# A nanobody interface on a STAS/SEC14 domain-containing protein

A tyrosine in a loop just beyond a helix was the most distinctive residue of this site, and the starting nanobody surrounded it. The target was a STAS/SEC14 domain-containing protein from Oceanicoccus. All structures here were predicted, and every judgment of binding came from evaluating those models, not from measurement.

Target sequence: MNMPCVPKWLGKIIHWNFKGEITTEQLIDTFAELYGDARFDDTRGQVRNYREIKGAFTVEDVRKIAAYDRAAAKTNPYMKVAVVTTGHETHSAFAALYDAELYDTNWEISLFTCEEEALAWVG

Starting nanobody: EVQLVESGGGLVQPGGSLRLSCAASGGSISTSTMGWFRQAPGKEREFVAAINVRYGVPAYADSVKGRFTISADNSKNTAYLQMNSLKPEDTAVYYCAKKGRGGVKDWGQGTLVTVSS

Co-folded model of the target and the binder:
């Protein structure tokens, strides 16, 4: 099985550096592993760096990812999620869709083009 | 503290249209995500639509896709919900919300929409 990313834990923050061609199913599997990890209940921030992925997600892909995160938000309601992209219009639009899809949760979503700023924001 | 005031609710026949407004004061909506929820009698409050105002990107509940349109006007500090092809099951009190720091929402008082022949 191709593991698209191994997360790095920085205290109560988890950091993802996604690279290359990654399918929606691979992303969901990666996040499902986090949600089953004992440390998830104490996680308060995530930095999800998509600057080096190839290809693009569809609207349906983003909705599917959001649905999994919406479920996670019921068990850990206080989370900051920084979405880091290249800033291209398409990437920003999909990140904004993800933010809007999670509107019915207490998770705070913010969009960045600079990883250092994202890490500072998540705290 | 942001204050949200909904308006535009009323009685309309099935197939009709209404436009709800959510005027914000005490803070700007320009970098916020604004949303609409509704609560029908005897039911829990449910999500209707949201818009990431900065990027103009909306999301909708499946039950309203293609019929409702959320928008925002930064110059008026107001979010809107255009509701077309209304059905009796759309009858509810509609609430506007602004997603704040930590994901906590500021809520309006609600505006009643009744769809009945």
């Amino acid at each position: 099985m191709n593991m698209p990313c191994v997360p790095k834990w920085l205290g109560k923050i988890i950091h993802w550096n996604f690279k290359g061609e990654i399918t929606t199913e691979q992303l969901i599997d990666t996040f499902a592993e986090l949600y089953g990890d004992a440390r998830f209940d104490d996680t308060r921030g995530q930095v999800r760096n998509y600057r080096e992925i190839k290809g693009a997600f569809t609207v349906e892909d983003v909705r599917k990812i959001a649905a999994y995160d919406r479920a996670a938000a019921k068990t850990n309601p206080y989370m900051k999620v920084a979405v880091v992209t290249t800033g291209h219009e398409t990437h920003s639009a999909f990140a904004a869709l993800y933010d809007a899809e999670l509107y019915d949760t207490n998770w705070e979503i913010s969009l960045f083009t600079c990883e250092e700023e994202a890490l500072a924001w998540v705290g | 503290e942001v204050q949200l005031v909904e308006s535009g609710g009323g009685l309309v026949q099935p197939g009709g249209s209404l436009r709800l407004s959510c005027a914000a004061s005490g803070g700007s909506i320009s970098t916020s995500t604004m949303g609409w929820f509704r609560q029908a009698p005897g039911k829990e409050r449910e999500f209707v639509a949201a818009i990431n105002v900065r990027y103009g990107v909306p999301a909708y509940a499946d039950s309203v896709k293609g019929r409702f349109t959320i928008s925002a006007d930064n110059s008026k500090n107001t979010a809107y919900l255009q509701m077309n092809s209304l059905k009796p099951e759309d009858t509810a009190v509609y609430y506007c919300a602004k997603k704040g720091r930590g994901g906590v929402k500021d809520w309006g008082q609600g505006t009643l929409v009744t769809v009945s022949s």

Numbering runs sequentially along each chain, without an antibody scheme. The tyrosine, target Tyr103, met all three binder CDRs and the framework. CDR2 also covered the target helix bearing Ala96, Leu97 and Asp99, while CDR3 reached target Trp107 and Glu108. Each mutant was built on and compared with the incumbent, the best design up to that point. All swaps were in the binder.

## The CDR loops across the site

Thr33Val/Gly102Ala was predicted to bind far worse than the starting design. Binder Thr33 had hydrogen-bonded to target Asp99 and lain against Tyr103, and the backbone of binder Gly102 had bonded to target Glu108. Valine lacks threonine's hydroxyl, and alanine restricts a backbone more than glycine does. Either could have mattered, but the mutant could not be placed reliably on the target.

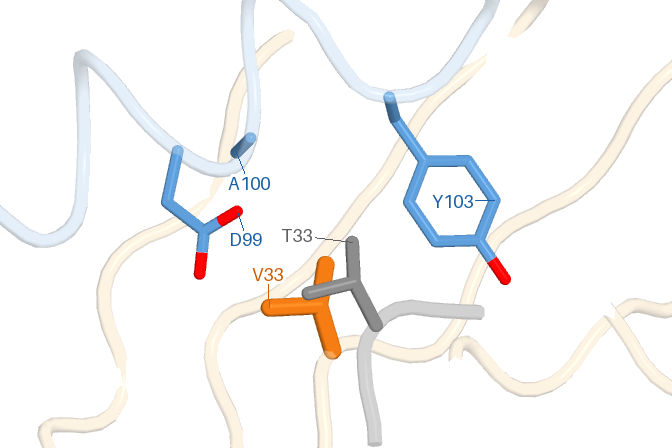
Thr33Val near target Asp99, Ala100 and Tyr103, with the old side chain gray, the new one orange and target residues blue. In every panel, a dashed line is a polar contact in that particular model; the text goes by what most predictions agree on, which may be fewer bonds.

Thr33Ala/Arg101Lys/Gly102Ile/Gly103Thr was expected to reduce affinity. Besides altering the same positions, it changed binder Arg101, which had grazed target Glu108, and binder Gly103, which had grazed Asn106 and Glu108. Branched side chains in place of adjacent glycines may have strained CDR3, although the uncertain model left the cause open.

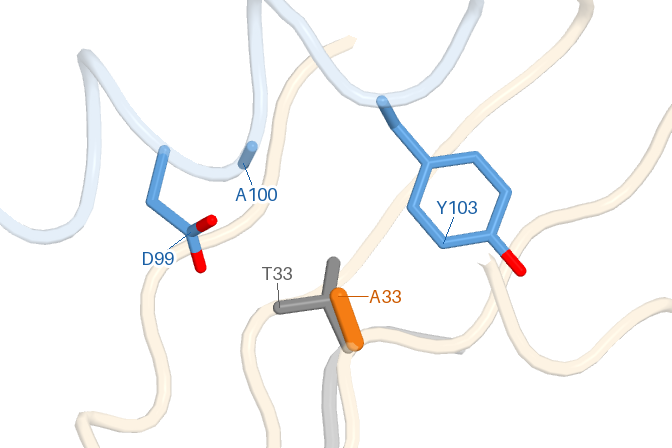
Thr33Ala near target Asp99, Ala100 and Tyr103, with the mutant laid onto the earlier design's pose.

Gly103Arg alone was also expected to be a weaker binder. The glycine had made little contact with the target, yet replacing it left no dependable binding geometry. This suggested that its small size or backbone freedom was useful beside target Asn106.

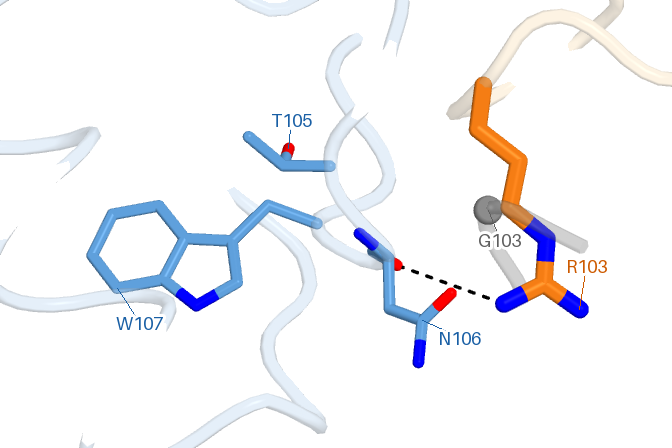
Gly103Arg near target Thr105, Asn106 and Trp107.

Tyr55His/Lys98Asn was much less likely to bind, by the model. Binder Tyr55 had rested against target Ser92, Ala96 and Leu111, a largely nonpolar patch that a smaller, more polar histidine would probably cover less well. Binder Lys98 had bonded to target Tyr103 through its backbone. The complex was poorly defined, neither swap could be singled out, and the starting design remained the incumbent.

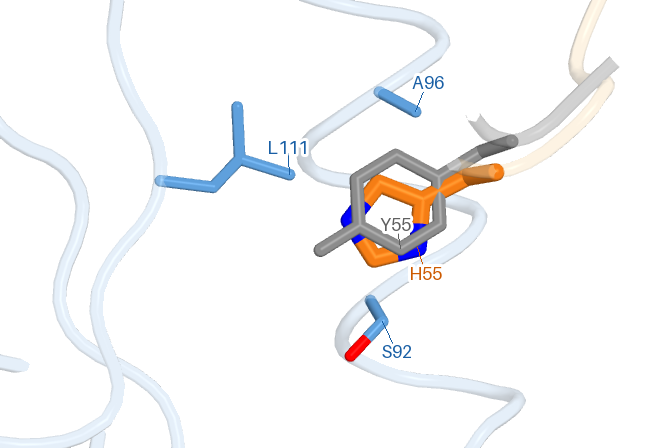
Tyr55His near target Ser92, Ala96 and Leu111.

## The pocket around target Tyr103

Lys105His was expected to enhance affinity greatly, and it became the incumbent. The lysine had lain against target Tyr103 and bonded to the backbone of Tyr103 and Thr105. Histidine kept both interactions with Tyr103, while binder Lys99 took up the bond to Thr105. The backbone of binder Gly103 gained a bond to target Asn106, and binder Ala97 lost its packing with the tyrosine. A compact ring able to hydrogen-bond may have fitted here better than a long, flexible chain, letting CDR3 settle along the target loop.

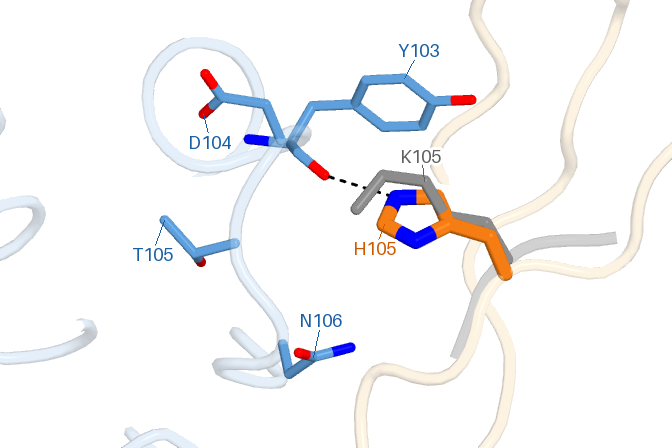
Lys105His near target Tyr103, Asp104, Thr105 and Asn106.

Thr33Gly/Met34Ile was predicted to bind better and was carried forward. Glycine gave up the threonine's bond to target Asp99 and its packing with Tyr103. In exchange, the backbones of binder Ser32, Gly33, Ile34 and Lys99 bonded to the tyrosine, where Met34 had made only slight contact. Binder Gly35 and Ala97 lost their bonds to it, and Phe47 no longer lay against it. Removing the threonine side chain may have let the tyrosine approach a different stretch of CDR1 backbone, but the swaps were not tested separately.

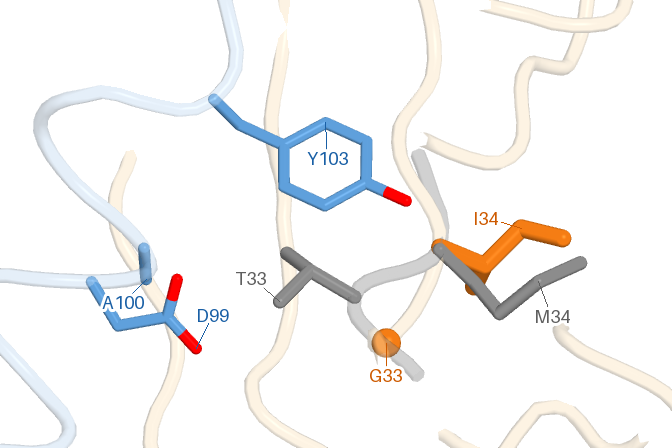
Thr33Gly/Met34Ile near target Asp99, Ala100 and Tyr103.

With Lys98Leu, the design was expected to be a much weaker binder. Both side chains only brushed target Tyr103, so the visible differences lay elsewhere. Binder Gly35, Phe47 and Ala97 recovered their earlier contacts with the tyrosine, while Ser32 and His105 lost their hydrogen bonds to that residue. Binder Gly103 also lost its bond to target Asn106. The swap appeared to act indirectly, by shifting the loops.

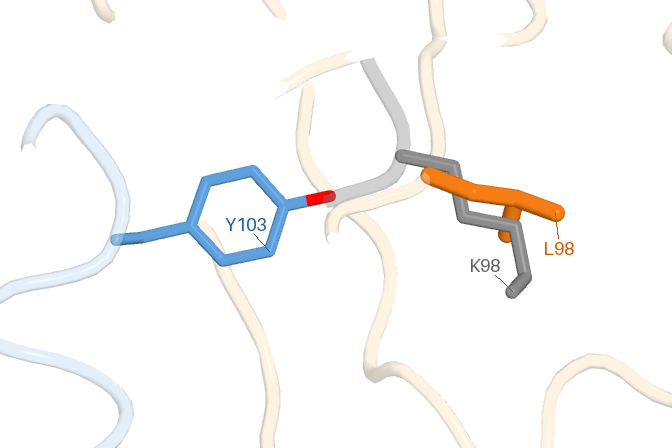
Lys98Leu near target Tyr103.

## CDR3 and the approach to target Glu108

The model made Gly103Asn far less likely to bind. The glycine backbone had bonded to target Asn106, whereas the asparagine lay against Asn106 and Tyr78 and hydrogen-bonded to the latter. Binder Ala97 regained its bond to target Tyr103, but Ser32 lost its own, and binder Gly102 lost its bond to target Glu108. As with arginine, a side chain here seemed to disturb the fit of CDR3, and the new contacts did not compensate.

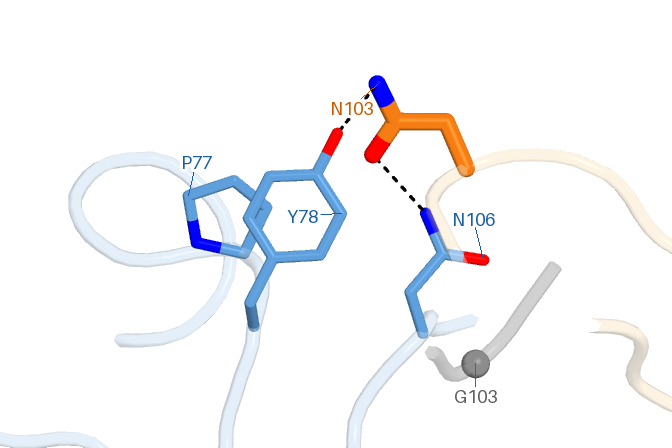
Gly103Asn near target Pro77, Tyr78 and Asn106, with the old binder laid onto the new pose.

Ile34Met/Lys98Leu/Arg101Glu/Val104Thr was expected to be a stronger binder and became the incumbent. Restoring methionine removed the backbone bond from binder position 34 to target Tyr103. The other positions stayed peripheral before and after, with 98 near target Tyr103, 101 near Glu108 and 104 near Asn106. These contacts did not explain the gain. Lys98Leu had been strongly unfavorable alone, so its effect apparently depended on the accompanying swaps or was outweighed by them.

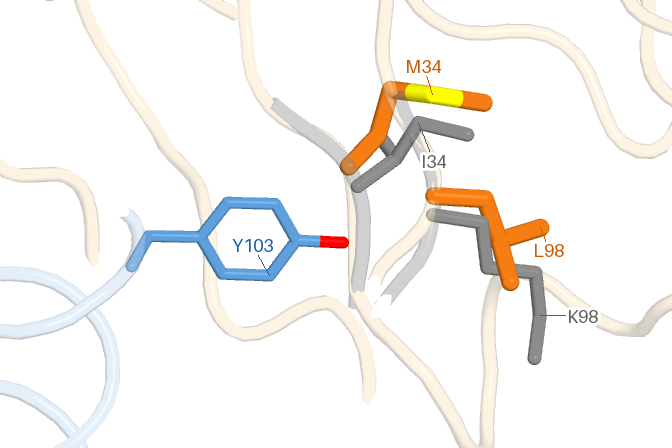
Ile34Met/Lys98Leu near target Tyr103.

Gly33Ala/Leu98Tyr/Gly100Ala/Gly102Lys was expected to reduce affinity sharply, and its placement on the target was uncertain. Binder Gly33 and Gly102 had bonded through their backbones to target Tyr103 and Glu108, respectively, while Leu98 and Gly100 had only skimmed those same residues. Every swap added bulk, which may have obstructed close backbone contact. Placing a lysine near the acidic Glu108 did not rescue the combination.

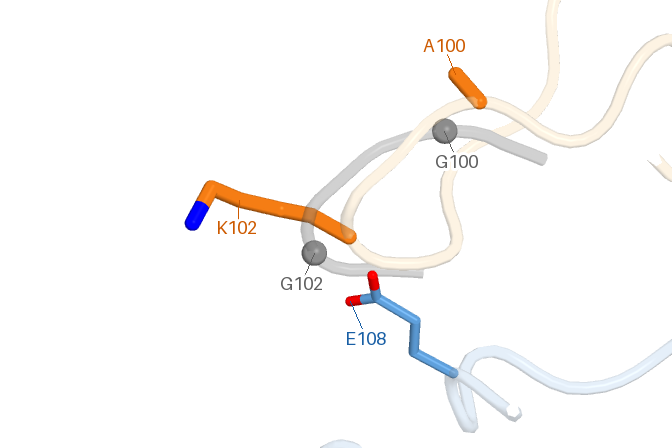
Gly102Lys and Gly100Ala near target Glu108.

## The target helix and its adjoining loop

Val57Trp was predicted to bind far worse. Binder Val57 had sat against target Ala96 and Leu97. Tryptophan retained those contacts and reached target Val59 and Ala93, but the salt bridge between binder Asp62 and target Arg63 disappeared. The large ring may have nudged the neighboring framework away, so wider nonpolar contact did not mean a better fit.

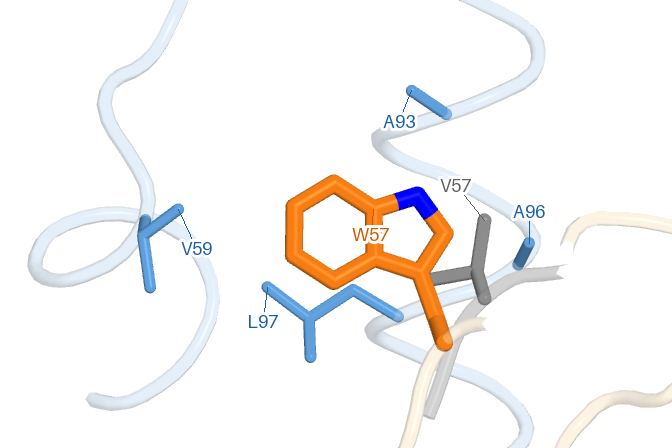
Val57Trp near target Val59, Ala93, Ala96 and Leu97.

Lys99Leu was likewise expected to be a much weaker binder, and no trustworthy complex emerged. Binder Lys99 had bonded to the backbone of target Leu102, Thr105 and Trp107, and had engaged Tyr103 through both packing and its own backbone. A lysine's terminal amine suits a cluster of backbone carbonyls. Leucine has no side-chain donor, which was the probable reason for the loss.

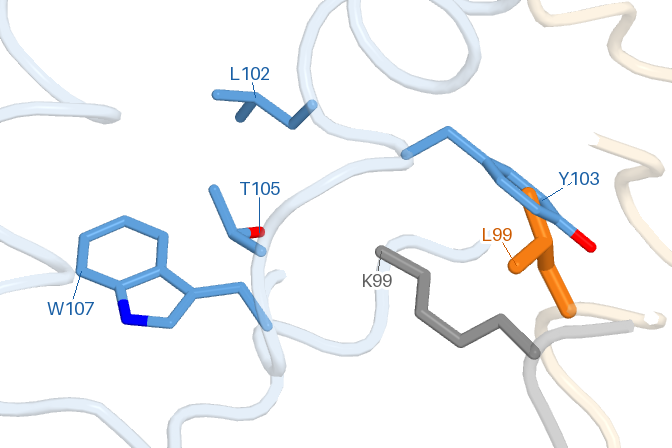
Lys99Leu near target Leu102, Tyr103, Thr105 and Trp107, with the mutant laid onto the earlier design's pose.

Met34Tyr/Val57Ile/Ala59Ile/Gly103Asn was much less likely to bind, by the model. It enlarged binder Met34 near target Tyr103, Val57 against target Ala96 and Leu97, and Ala59 against target Ala100 and Glu101. It also replaced the glycine that bonded to target Asn106. The new contacts could not be resolved, and because Gly103Asn had already been unfavorable alone, the result said little about the other swaps.

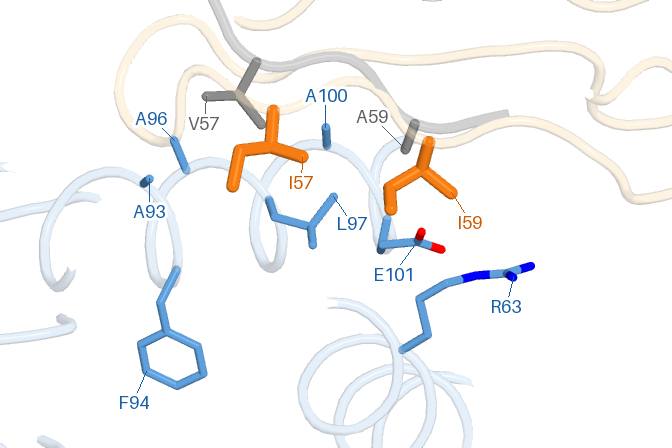
Val57Ile/Ala59Ile near target Arg63, Ala93, Phe94, Ala96, Leu97, Ala100 and Glu101, with the mutant laid onto the earlier design's pose.

A large drop in affinity was also expected for Met34Leu/Gly35Leu/Val57Ala/Ala59Asp. Binder Met34 and Gly35 had lain at the margin of target Tyr103, where a leucine replacing glycine could have crowded the pocket. Alanine offered less surface to target Ala96 and Leu97, and aspartate brought negative charge toward target Glu101. With no reliable model, these remained possibilities.

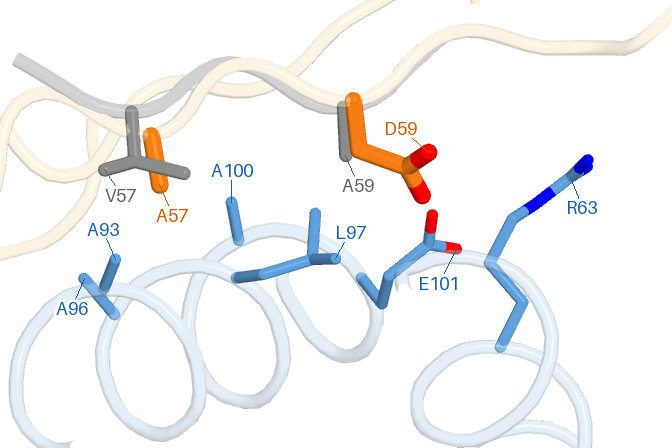
Val57Ala/Ala59Asp near target Arg63, Ala93, Ala96, Leu97, Ala100 and Glu101, with the mutant laid onto the earlier design's pose.

## The walls of the tyrosine pocket

Gly33Ser/Pro58Thr/Thr104Gln/His105Lys was predicted to bind much worse. Serine kept the backbone bond to target Tyr103, lay against it and bonded to Asp99, much as the original threonine had. Lysine preserved the histidine's contacts with Tyr103, while binder positions 58 and 104 remained marginal. Elsewhere, binder Asn52 lost its bond to target Asp99, and binder Tyr55 traded target Leu111 for Ala93. The tyrosine regained binder Gly35 and Phe47 but lost Ser32. The pocket thus resembled its earlier arrangement, although no single swap could be blamed.

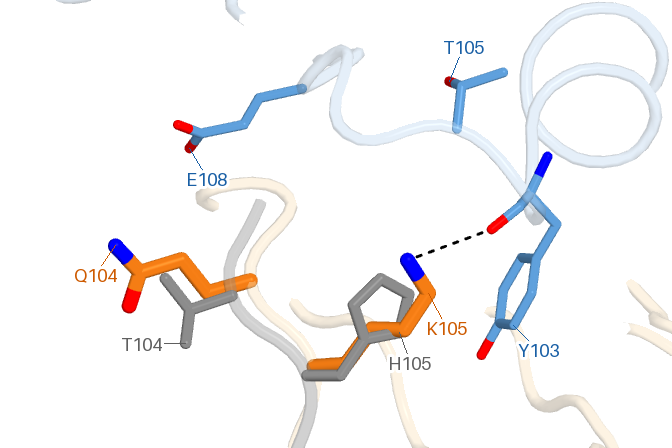
His105Lys and Thr104Gln near target Tyr103, Thr105 and Glu108, with the old binder laid onto the new pose.

Met34Trp was expected to reduce affinity greatly. Like methionine, tryptophan hardly contacted target Tyr103. Binder Gly35 gained a bond to that tyrosine and Lys99 gained one to its backbone, but Ser32 lost its bond, and binder Asn52 lost its contacts with target Ala96 and Asp99. The bulky ring probably reshaped CDR1 and the adjacent CDR2.

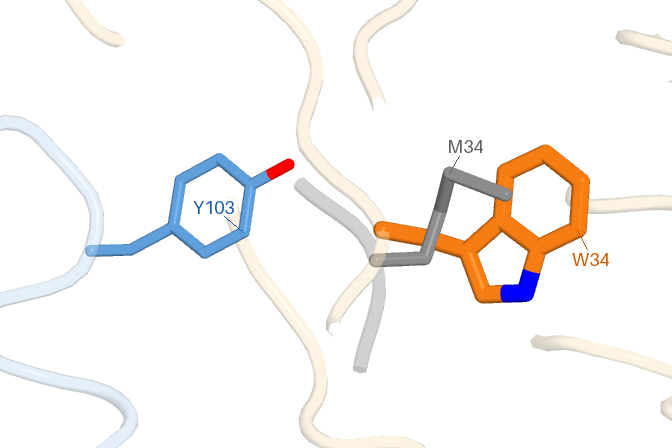
Met34Trp near target Tyr103.

## The whole interface

The best design carried Thr33Gly/Lys98Leu/Arg101Glu/Val104Thr/Lys105His relative to the start. It was predicted to bind far better than the starting nanobody, and its interface was modelled with confidence.

Final nanobody: EVQLVESGGGLVQPGGSLRLSCAASGGSISTSGMGWFRQAPGKEREFVAAINVRYGVPAYADSVKGRFTISADNSKNTAYLQMNSLKPEDTAVYYCALKGEGGTHDWGQGTLVTVSS

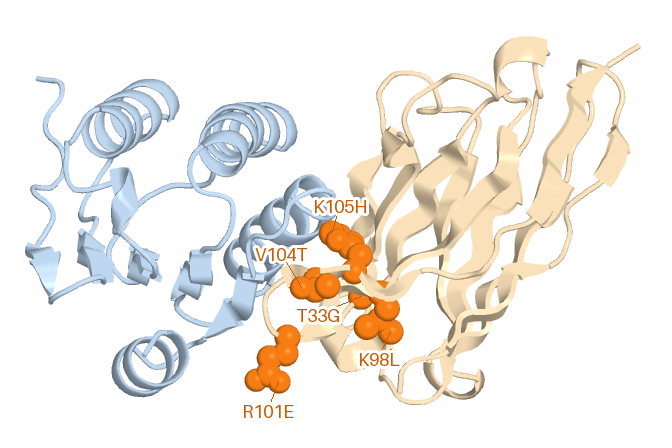
The whole final complex, with the target pale blue, the binder pale orange and side chains that differ from the start shown as orange spheres.

The predictions favored enclosing target Tyr103 with the backbone of binder Ser32 and Gly33 and the side chains of Ala50, Lys99 and His105. The clearest single-swap evidence supported histidine over lysine at binder position 105, a long hydrogen-bond donor at 99 to meet the target loop's backbone, and glycine at 103 beside target Asn106. Glycines at binder positions 33 and 102 also appeared suitable, though they were only changed in combination.

Along the target helix, the favored design kept an aromatic Tyr55, a polar Asn52 facing target Asp99, and compact nonpolar residues at binder positions 57 and 59. In the binder framework, Phe37 and Phe47 lay against target Asp104, and Asp62 paired with target Arg63. The predictions disfavored tryptophan at binder positions 34 and 57, arginine or asparagine at 103, and leucine at 99. Added side-chain contacts were not favored when they came at the cost of existing hydrogen bonds or the salt bridge.